# Mutations in a minibinder against a Rheinheimera DUF2787 domain-containing protein

The binder covered a surface of the Rheinheimera DUF2787 domain-containing protein where a helical face met several strands and loops. The binder, a 64-residue miniprotein, laid its second helix across this surface and extended its N-terminal loop toward a neighboring target loop. All structures were computer models, and the binding outcomes drawn from them were predictions rather than measurements.

Target sequence: MKTISSSKLPLNPELAEQLANFIPKSLADKSVVLNFRDSTYSPETGGYHPVEISLRLLTSNHWQISYITDFCFVGQGDFTELAKCLDFDVGQNVYQDLYQCSELSAGLEMFKLWQTNFMAYLKMEVFEITASKL

Starting binder sequence: KKIPFFFFHSFGYLLRNEKNAKTALDYLNLFLSHAKKYGASEEDIKQIEEDIKEVSEILEELKK

Co-folded model of the target and the binder:
């Protein structure tokens, strides 16, 4: 019974369960980073934004969210680069998007919308998903 | 079927469902509000507004 929790983000229980299922047994006693990637995402064709979710170990099989980062390409023509589109940093209590850096609480409305979208992408199985120890 | 691609946001098959398309639109409107408030470039704002227009048109089609 693996669990993921957050004291500051309104984490949907269904998402928490799905995220826990991505963590292999071999990492049960490690802090973990989950990486979600659409290999076809590009500045020319669009696609699904890469997502990184960092999980701080509380005790074996029990983690809390340390941060959630959604990345997007920014820039023009030949000068595009991958940047943090949304960042929900629970550890530092910071919300960041492309244009601002604020207290985490200022980003909670955005988090709810992002989470709804992300859960739909998971159901559609659009990502290659990897888990690695910190 | 053609799936819209967005430079700033990926909404893919979300836009095949009225509720999900509405959520994507709410997301984009909030993002636009943040961009304007914090001084995003005119080009970024234009791109976000184009994305909003496309999602709005998809949402209106889904209501038929």
């Amino acid at each position: 019974m693996k669990t993921i929790s957050s004291s500051k983000l309104p984490l949907n229980p269904e998402l928490a369960e799905q995220l826990a299922n991505f963590i292999p047994k071999s990492l049960a006693d490690k802090s973990v980073v989950l990486n979600f990637r659409d290999s076809t995402y590009s500045p020319e064709t669009g696609g699904y934004h890469p997502v990184e979710i960092s999980l701080r170990l509380l005790t074996s099989n029990h983690w809390q969210i340390s941060y959630i980062t959604d990345f997007c390409f920014v820039g023009q023509g030949d000068f595009t680069e991958l940047a943090k589109c949304l960042d929900f940093d629970v550890g530092q209590n910071v919300y960041q998007d492309l244009y601002q850096c604020s207290e985490l609480s200022a980003g909670l409305e955005m988090f709810k919308l992002w989470q709804t979208n992300f859960m739909a992408y998971l159901k559609m199985e659009v990502f290659e998903i990897t888990a690695s120890k910190l | 079927k053609k799936i819209p691609f967005f430079f700033f946001h990926s909404f893919g098959y979300l836009l095949r469902n009225e509720k999900n398309a509405k959520t994507a639109l709410d997301y984009l409107n909030l993002f636009l509000s943040h961009a304007k408030k914090y001084g995003a470039s005119e080009e970024d704002i234009k791109q976000i507004e184009e994305d909003i227009k496309e999602v709005s048109e998809i949402l209106e089609e889904l209501k038929k």

Every mutation was made in the binder. Each design was compared with the baseline, the best design up to that point.

## Design 1: Asp26Val

Asp26Val came out behind in the prediction. Binder Asp26, in helix 2, had rested against target Leu113. Valine might seem a natural partner for leucine, but the variant could not be placed reliably on the target, leaving the cause unclear.

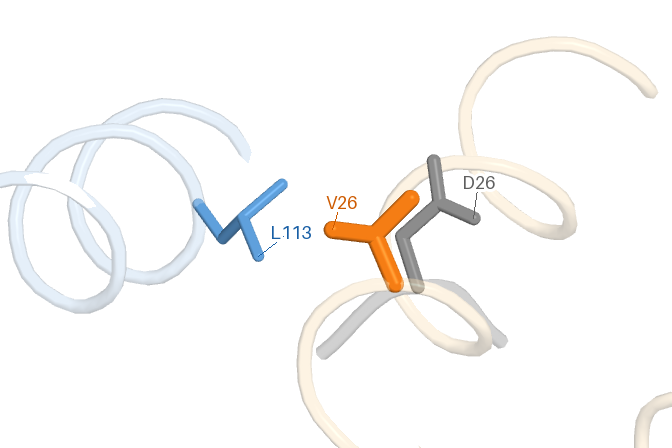
Asp26Val overlaid on the baseline pose near target Leu113, with the old side chain in gray, the new one in orange and the target in blue. These views use one predicted model apiece and draw its polar contacts as dashes; the text counts only contacts that most of the models share.

## Design 2: Phe6Val

Phe6Val left the prediction essentially unchanged and was not kept. Binder Phe6, in the N-terminal loop, had no consistent target partner. Val6 formed a backbone hydrogen bond to target His49, which binder Phe7 now also touched, but these additions brought no evident advantage.

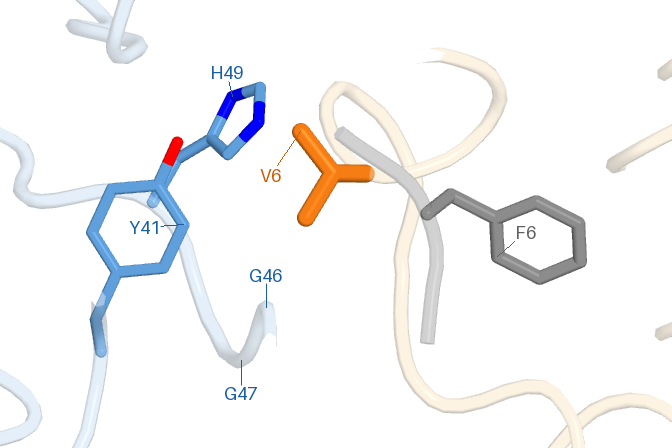
Phe6Val with target Tyr41, Gly46, Gly47 and His49.

## Design 3: Asp26Tyr

Asp26Tyr gave a predicted loss. With a ring replacing the aspartate beside target Leu113, the binding mode was again uncertain. Since both a small and a large uncharged replacement fared worse, aspartate's charge or polarity may have mattered. The starting design remained the baseline.

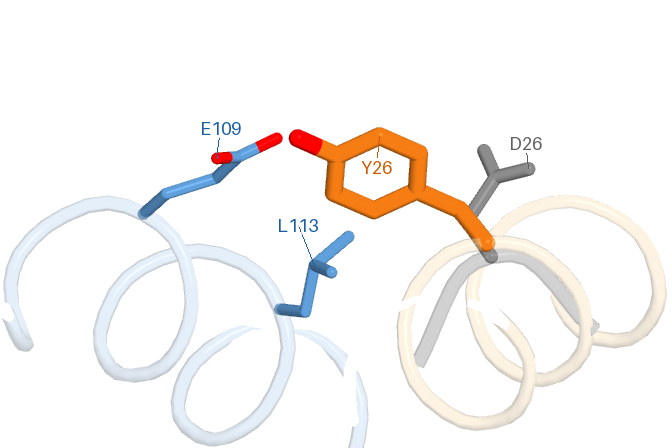
Asp26Tyr overlaid on the baseline pose, with target Glu109 and Leu113.

## Design 4: Phe8Asp, Ser10Gly and Tyr27Phe

Together, Phe8Asp, Ser10Gly and Tyr27Phe were computed to be favorable, and all were carried into a new baseline. In helix 2, binder Tyr27 had contacted target Leu86 and Met110, while Phe27 also reached Leu113 and Trp114. Removing the hydroxyl plausibly suited this nonpolar patch.

In the binder's loop, Asp8 made a backbone hydrogen bond to target His49, which Phe8 had only grazed. Gly10 gave up the serine's hydrogen bonds to target His49 and Tyr121 and most of its contact with Tyr48. Binder His34 and Tyr38 also lost their hydrogen bonds to target Gln100. The net gain could not be assigned to any single mutation.

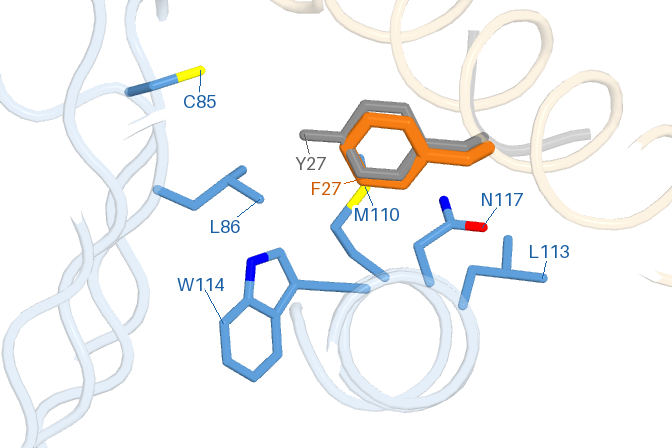
Tyr27Phe with target Leu86, Met110, Leu113 and Trp114.

## Design 5: Gly10His, Leu30Phe and Asp44Tyr

A large predicted loss followed Gly10His, Leu30Phe and Asp44Tyr, and the set was discarded. In the baseline, binder Gly10 skimmed target Tyr48, Leu30 in helix 2 lay against target Glu109, Met110 and Leu113, and Asp44 in helix 3 hydrogen-bonded to target Tyr99. The variant had no dependable placement. Every replacement added bulk, so crowding was possible, as was a cost from losing the aspartate's bond.

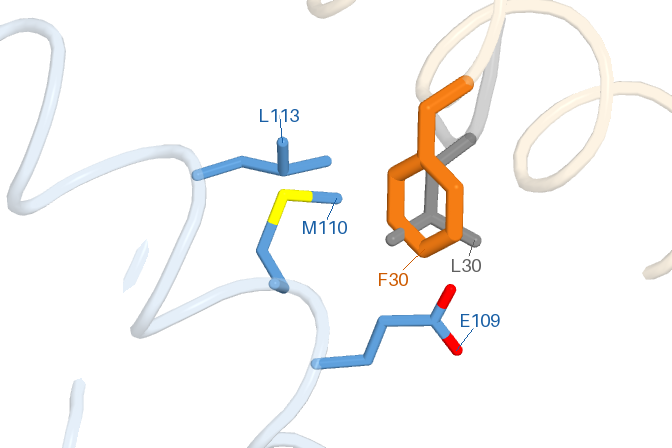
Leu30Phe with target Glu109, Met110 and Leu113.

## Design 6: Tyr13Lys

Tyr13Lys was computed to be about neutral and was not adopted. Binder Tyr13, in helix 1, had touched target Met124, whereas lysine found no lasting partner. Elsewhere, binder Ile3 gained contact with target Pro43 and Phe73, the backbone of binder Phe5 bonded to target His49, and binder Phe31 lost target Leu98. Either these shifts balanced out or the tyrosine had contributed little.

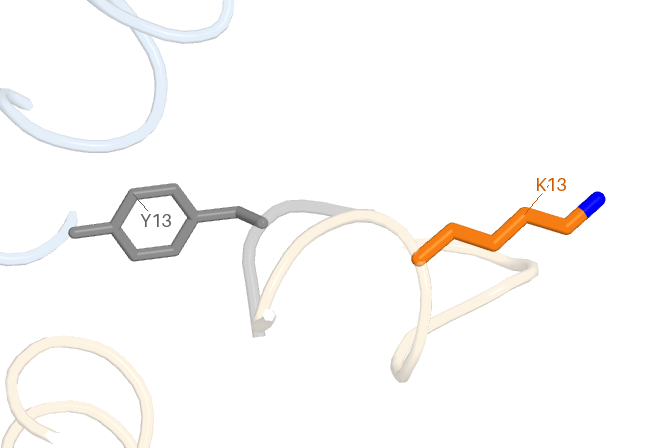
Tyr13Lys with the old binder overlaid on the new pose and no target residue near enough to be drawn.

## Design 7: His9Gln

His9Gln was computed to be unfavorable, so histidine stayed. In the binder's loop, His9 had brushed target Gly47 and His49, and Gln9 lay just as loosely by target Gly47, Tyr48 and Tyr121. Such faint contacts did not explain the loss.

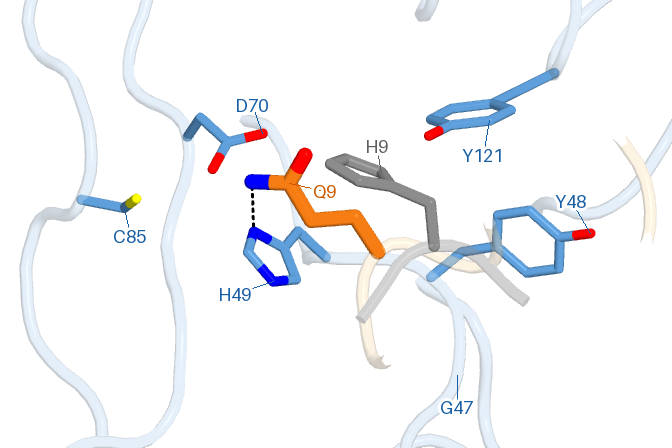
His9Gln with target Gly47, Tyr48, His49 and Tyr121.

## Design 8: Phe5Val, Gly12Ile and Leu30Lys

The design combining Phe5Val, Gly12Ile and Leu30Lys came out far behind in the prediction and was dropped. Binder Phe5 had lightly touched target His49 and Cys72, and Gly12, in helix 1, had no regular partner. Lys30 brought a charge to a position facing target Met110 and Leu113, which might have been costly despite nearby Glu109. With no trustworthy pose and simultaneous mutations, that explanation remained untested.

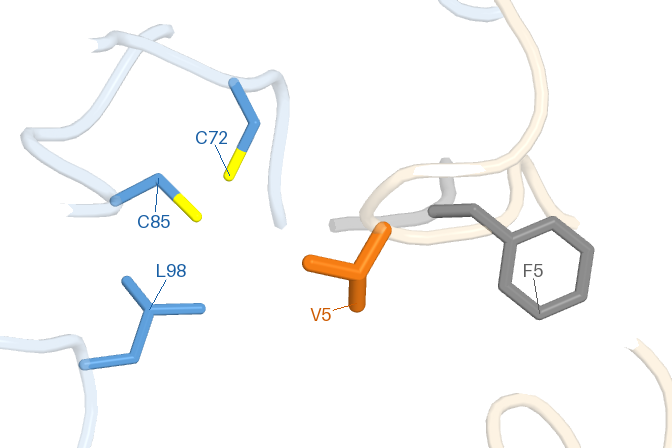
Phe5Val overlaid on the baseline pose, with target Cys72, Cys85 and Leu98.

## Design 9: Thr23Asn

Thr23Asn produced a predicted gain and joined the baseline. Binder Thr23, in helix 2, had leaned on target Leu113 and Thr116. Asparagine kept the Thr116 contact and formed hydrogen bonds to target Asn117 and the backbone of Leu113. Its amide, which can both donate and accept hydrogen bonds, appeared to match this polar spot on the target helix.

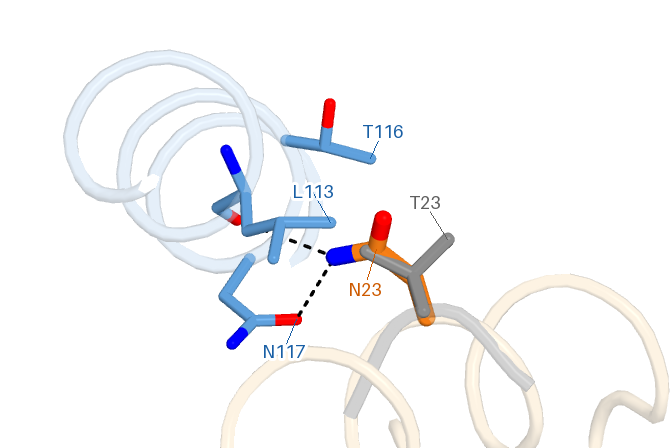
Thr23Asn with target Leu113, Thr116 and Asn117.

## Design 10: Phe27Lys

Phe27Lys was computed to be strongly unfavorable, and phenylalanine was retained. Its ring had nestled among target Leu86, Met110, Leu113 and Trp114. Lysine kept only Leu113, and the binder shifted on the target. A flexible, charged chain was probably a poor substitute for a ring in these hydrophobic surroundings.

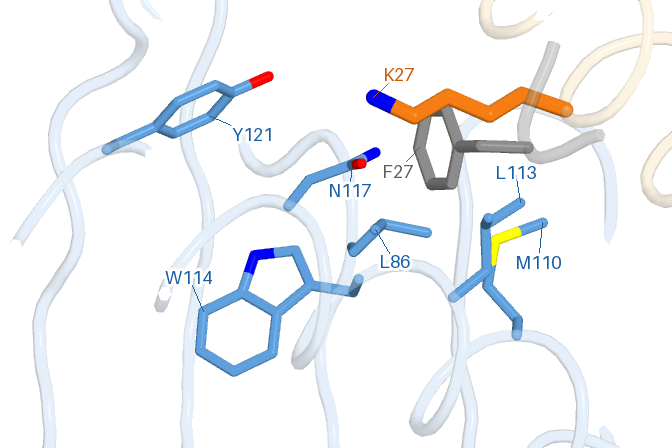
Phe27Lys with target Leu86, Met110, Leu113 and Trp114.

## Design 11: Tyr38Met

With Tyr38Met, the design fell behind in the prediction and was set aside. Both side chains, late in the binder's helix 2, lay against target Tyr99 and Gln100, and binder His34 even regained its hydrogen bond to Gln100. The contacts therefore did not account for the loss, although a flat ring may have fitted better than flexible methionine.

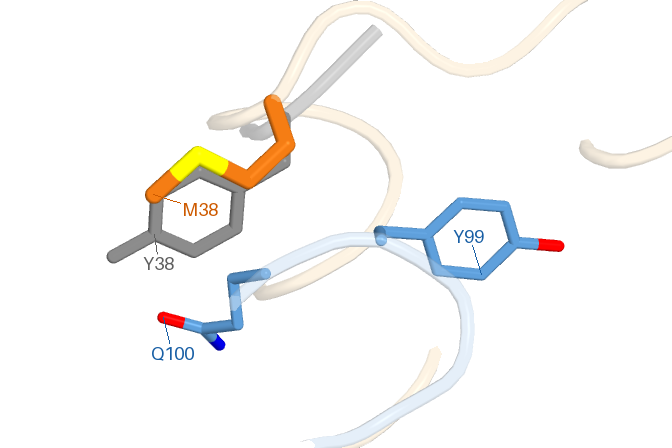
Tyr38Met with target Tyr99 and Gln100.

## Design 12: Ala40Trp

Ala40Trp caused a large predicted loss and was not kept. Binder Ala40, in the loop after helix 2, had sat against target Tyr99, which several binder side chains surrounded. The variant gave no reliable complex, possibly because this corner had no room for an indole ring.

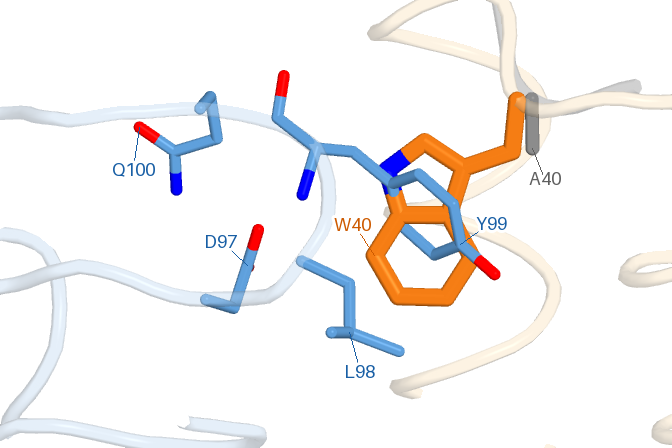
Ala40Trp overlaid on the baseline pose, with target Asp97, Leu98, Tyr99 and Gln100.

## Design 13: Ala24Ser

The prediction scarcely moved with Ala24Ser, and the baseline stood. At this position in the binder's helix 2, both alanine and serine only grazed target Asn117. The added hydroxyl made no hydrogen bond to the target.

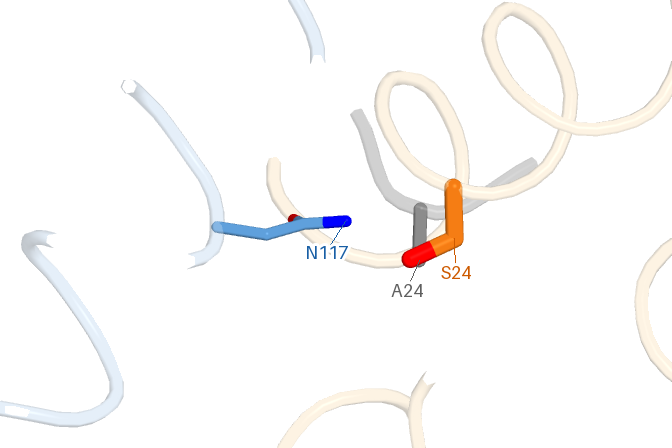
Ala24Ser with target Asn117.

## Design 14: Asn23His

Asn23His came out far behind in the prediction, so asparagine remained. Histidine preserved the hydrogen bond to the backbone of target Leu113 and packed against Leu113 and Thr116, but lost the bond to target Asn117. That bond may have mattered, although threonine had also lacked it, and the bulkier ring may have fitted poorly as well.

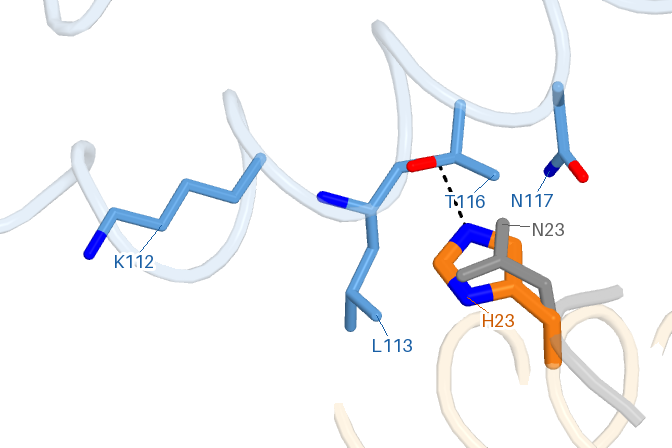
Asn23His with target Lys112, Leu113, Thr116 and Asn117.

## Design 15: Lys1Gln, Asn23Leu and Leu30Ile

Lys1Gln, Asn23Leu and Leu30Ile were jointly computed to be highly unfavorable, and none was carried forward. The binder's first residue traded a glancing contact with target Glu44 for one with Gln76. Binder Leu23 touched target Thr116 and Asn117 without asparagine's hydrogen bonds, and Ile30 kept target Met110 and Leu113 but lost Glu109.

The binder also moved. Its His9 gained target Glu44, its Phe27 exchanged target Leu86 for Asn117, and its Tyr38 packing and Asp44 hydrogen bond to target Tyr99 disappeared. Losing the amide at position 23 was a plausible contributor, but this design did not isolate it.

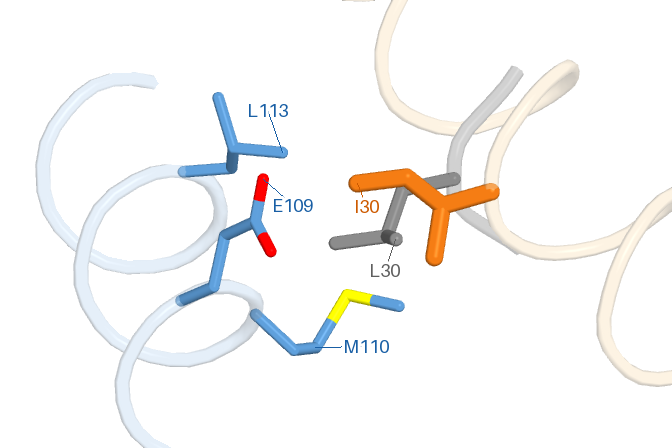
Leu30Ile with target Glu109, Met110 and Leu113.

## Design 16: Tyr13Val

Tyr13Val came out ahead in the prediction and became the baseline. Binder Tyr13 had only marginal contact with target Met124 at this stage. Valine settled against target Tyr48, Tyr121 and Met124, and binder Leu14 gained contact with target Asn117. A compact nonpolar side chain apparently fitted where neither tyrosine nor lysine had engaged well, perhaps letting helix 1 approach more closely.

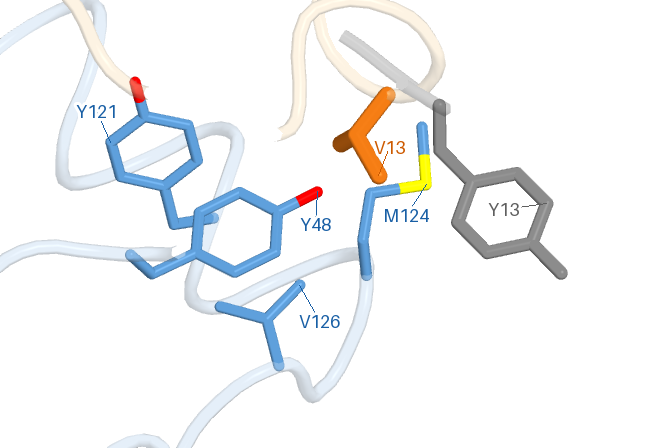
Tyr13Val with target Tyr48, Tyr121, Met124 and Val126.

## The resulting binder and the target's preferences

Design 16 was the best overall, carrying Phe8Asp, Ser10Gly, Tyr13Val, Thr23Asn and Tyr27Phe. It came out far ahead of the starting design in the prediction, and its interface was modeled with confidence.

Final binder sequence: KKIPFFFDHGFGVLLRNEKNAKNALDFLNLFLSHAKKYGASEEDIKQIEEDIKEVSEILEELKK

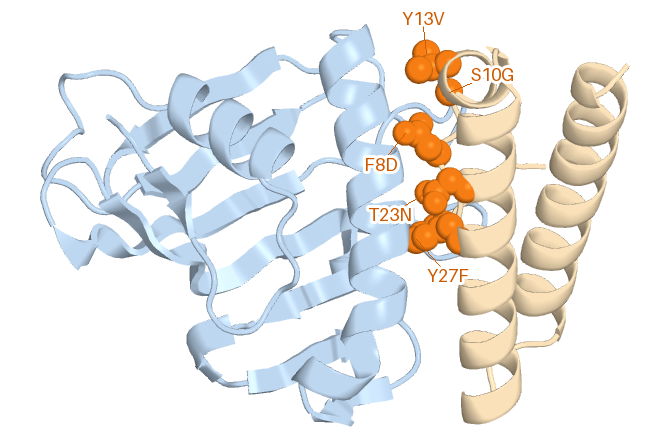
The whole final complex, with the target in pale blue, the binder in pale orange and side chains that differ from the start as orange spheres.

The predictions favored a hydrophobic center on the binder's helix 2, with Phe27 against target Leu86, Met110, Leu113 and Trp114. Binder Leu30 and Phe31 extended this center over target Met110, although Leu30 was changed only in combinations and Phe31 was never varied. On one side, the models preferred an asparagine at binder position 23, bonding to target Asn117 and the Leu113 backbone, and a compact valine at position 13 against target Tyr48, Tyr121 and Met124. On the other, they favored aromatic Tyr38 and small Ala40 around target Tyr99, to which binder Asp44 hydrogen-bonded.

Binder Asp26 and His9 were preferred over the replacements tried, for less evident reasons, while positions 6 and 24 tolerated the substitutions tested. The predictions weighed most heavily against a charged lysine at binder position 27, a bulky ring at position 40, and replacing the amide at position 23 with histidine.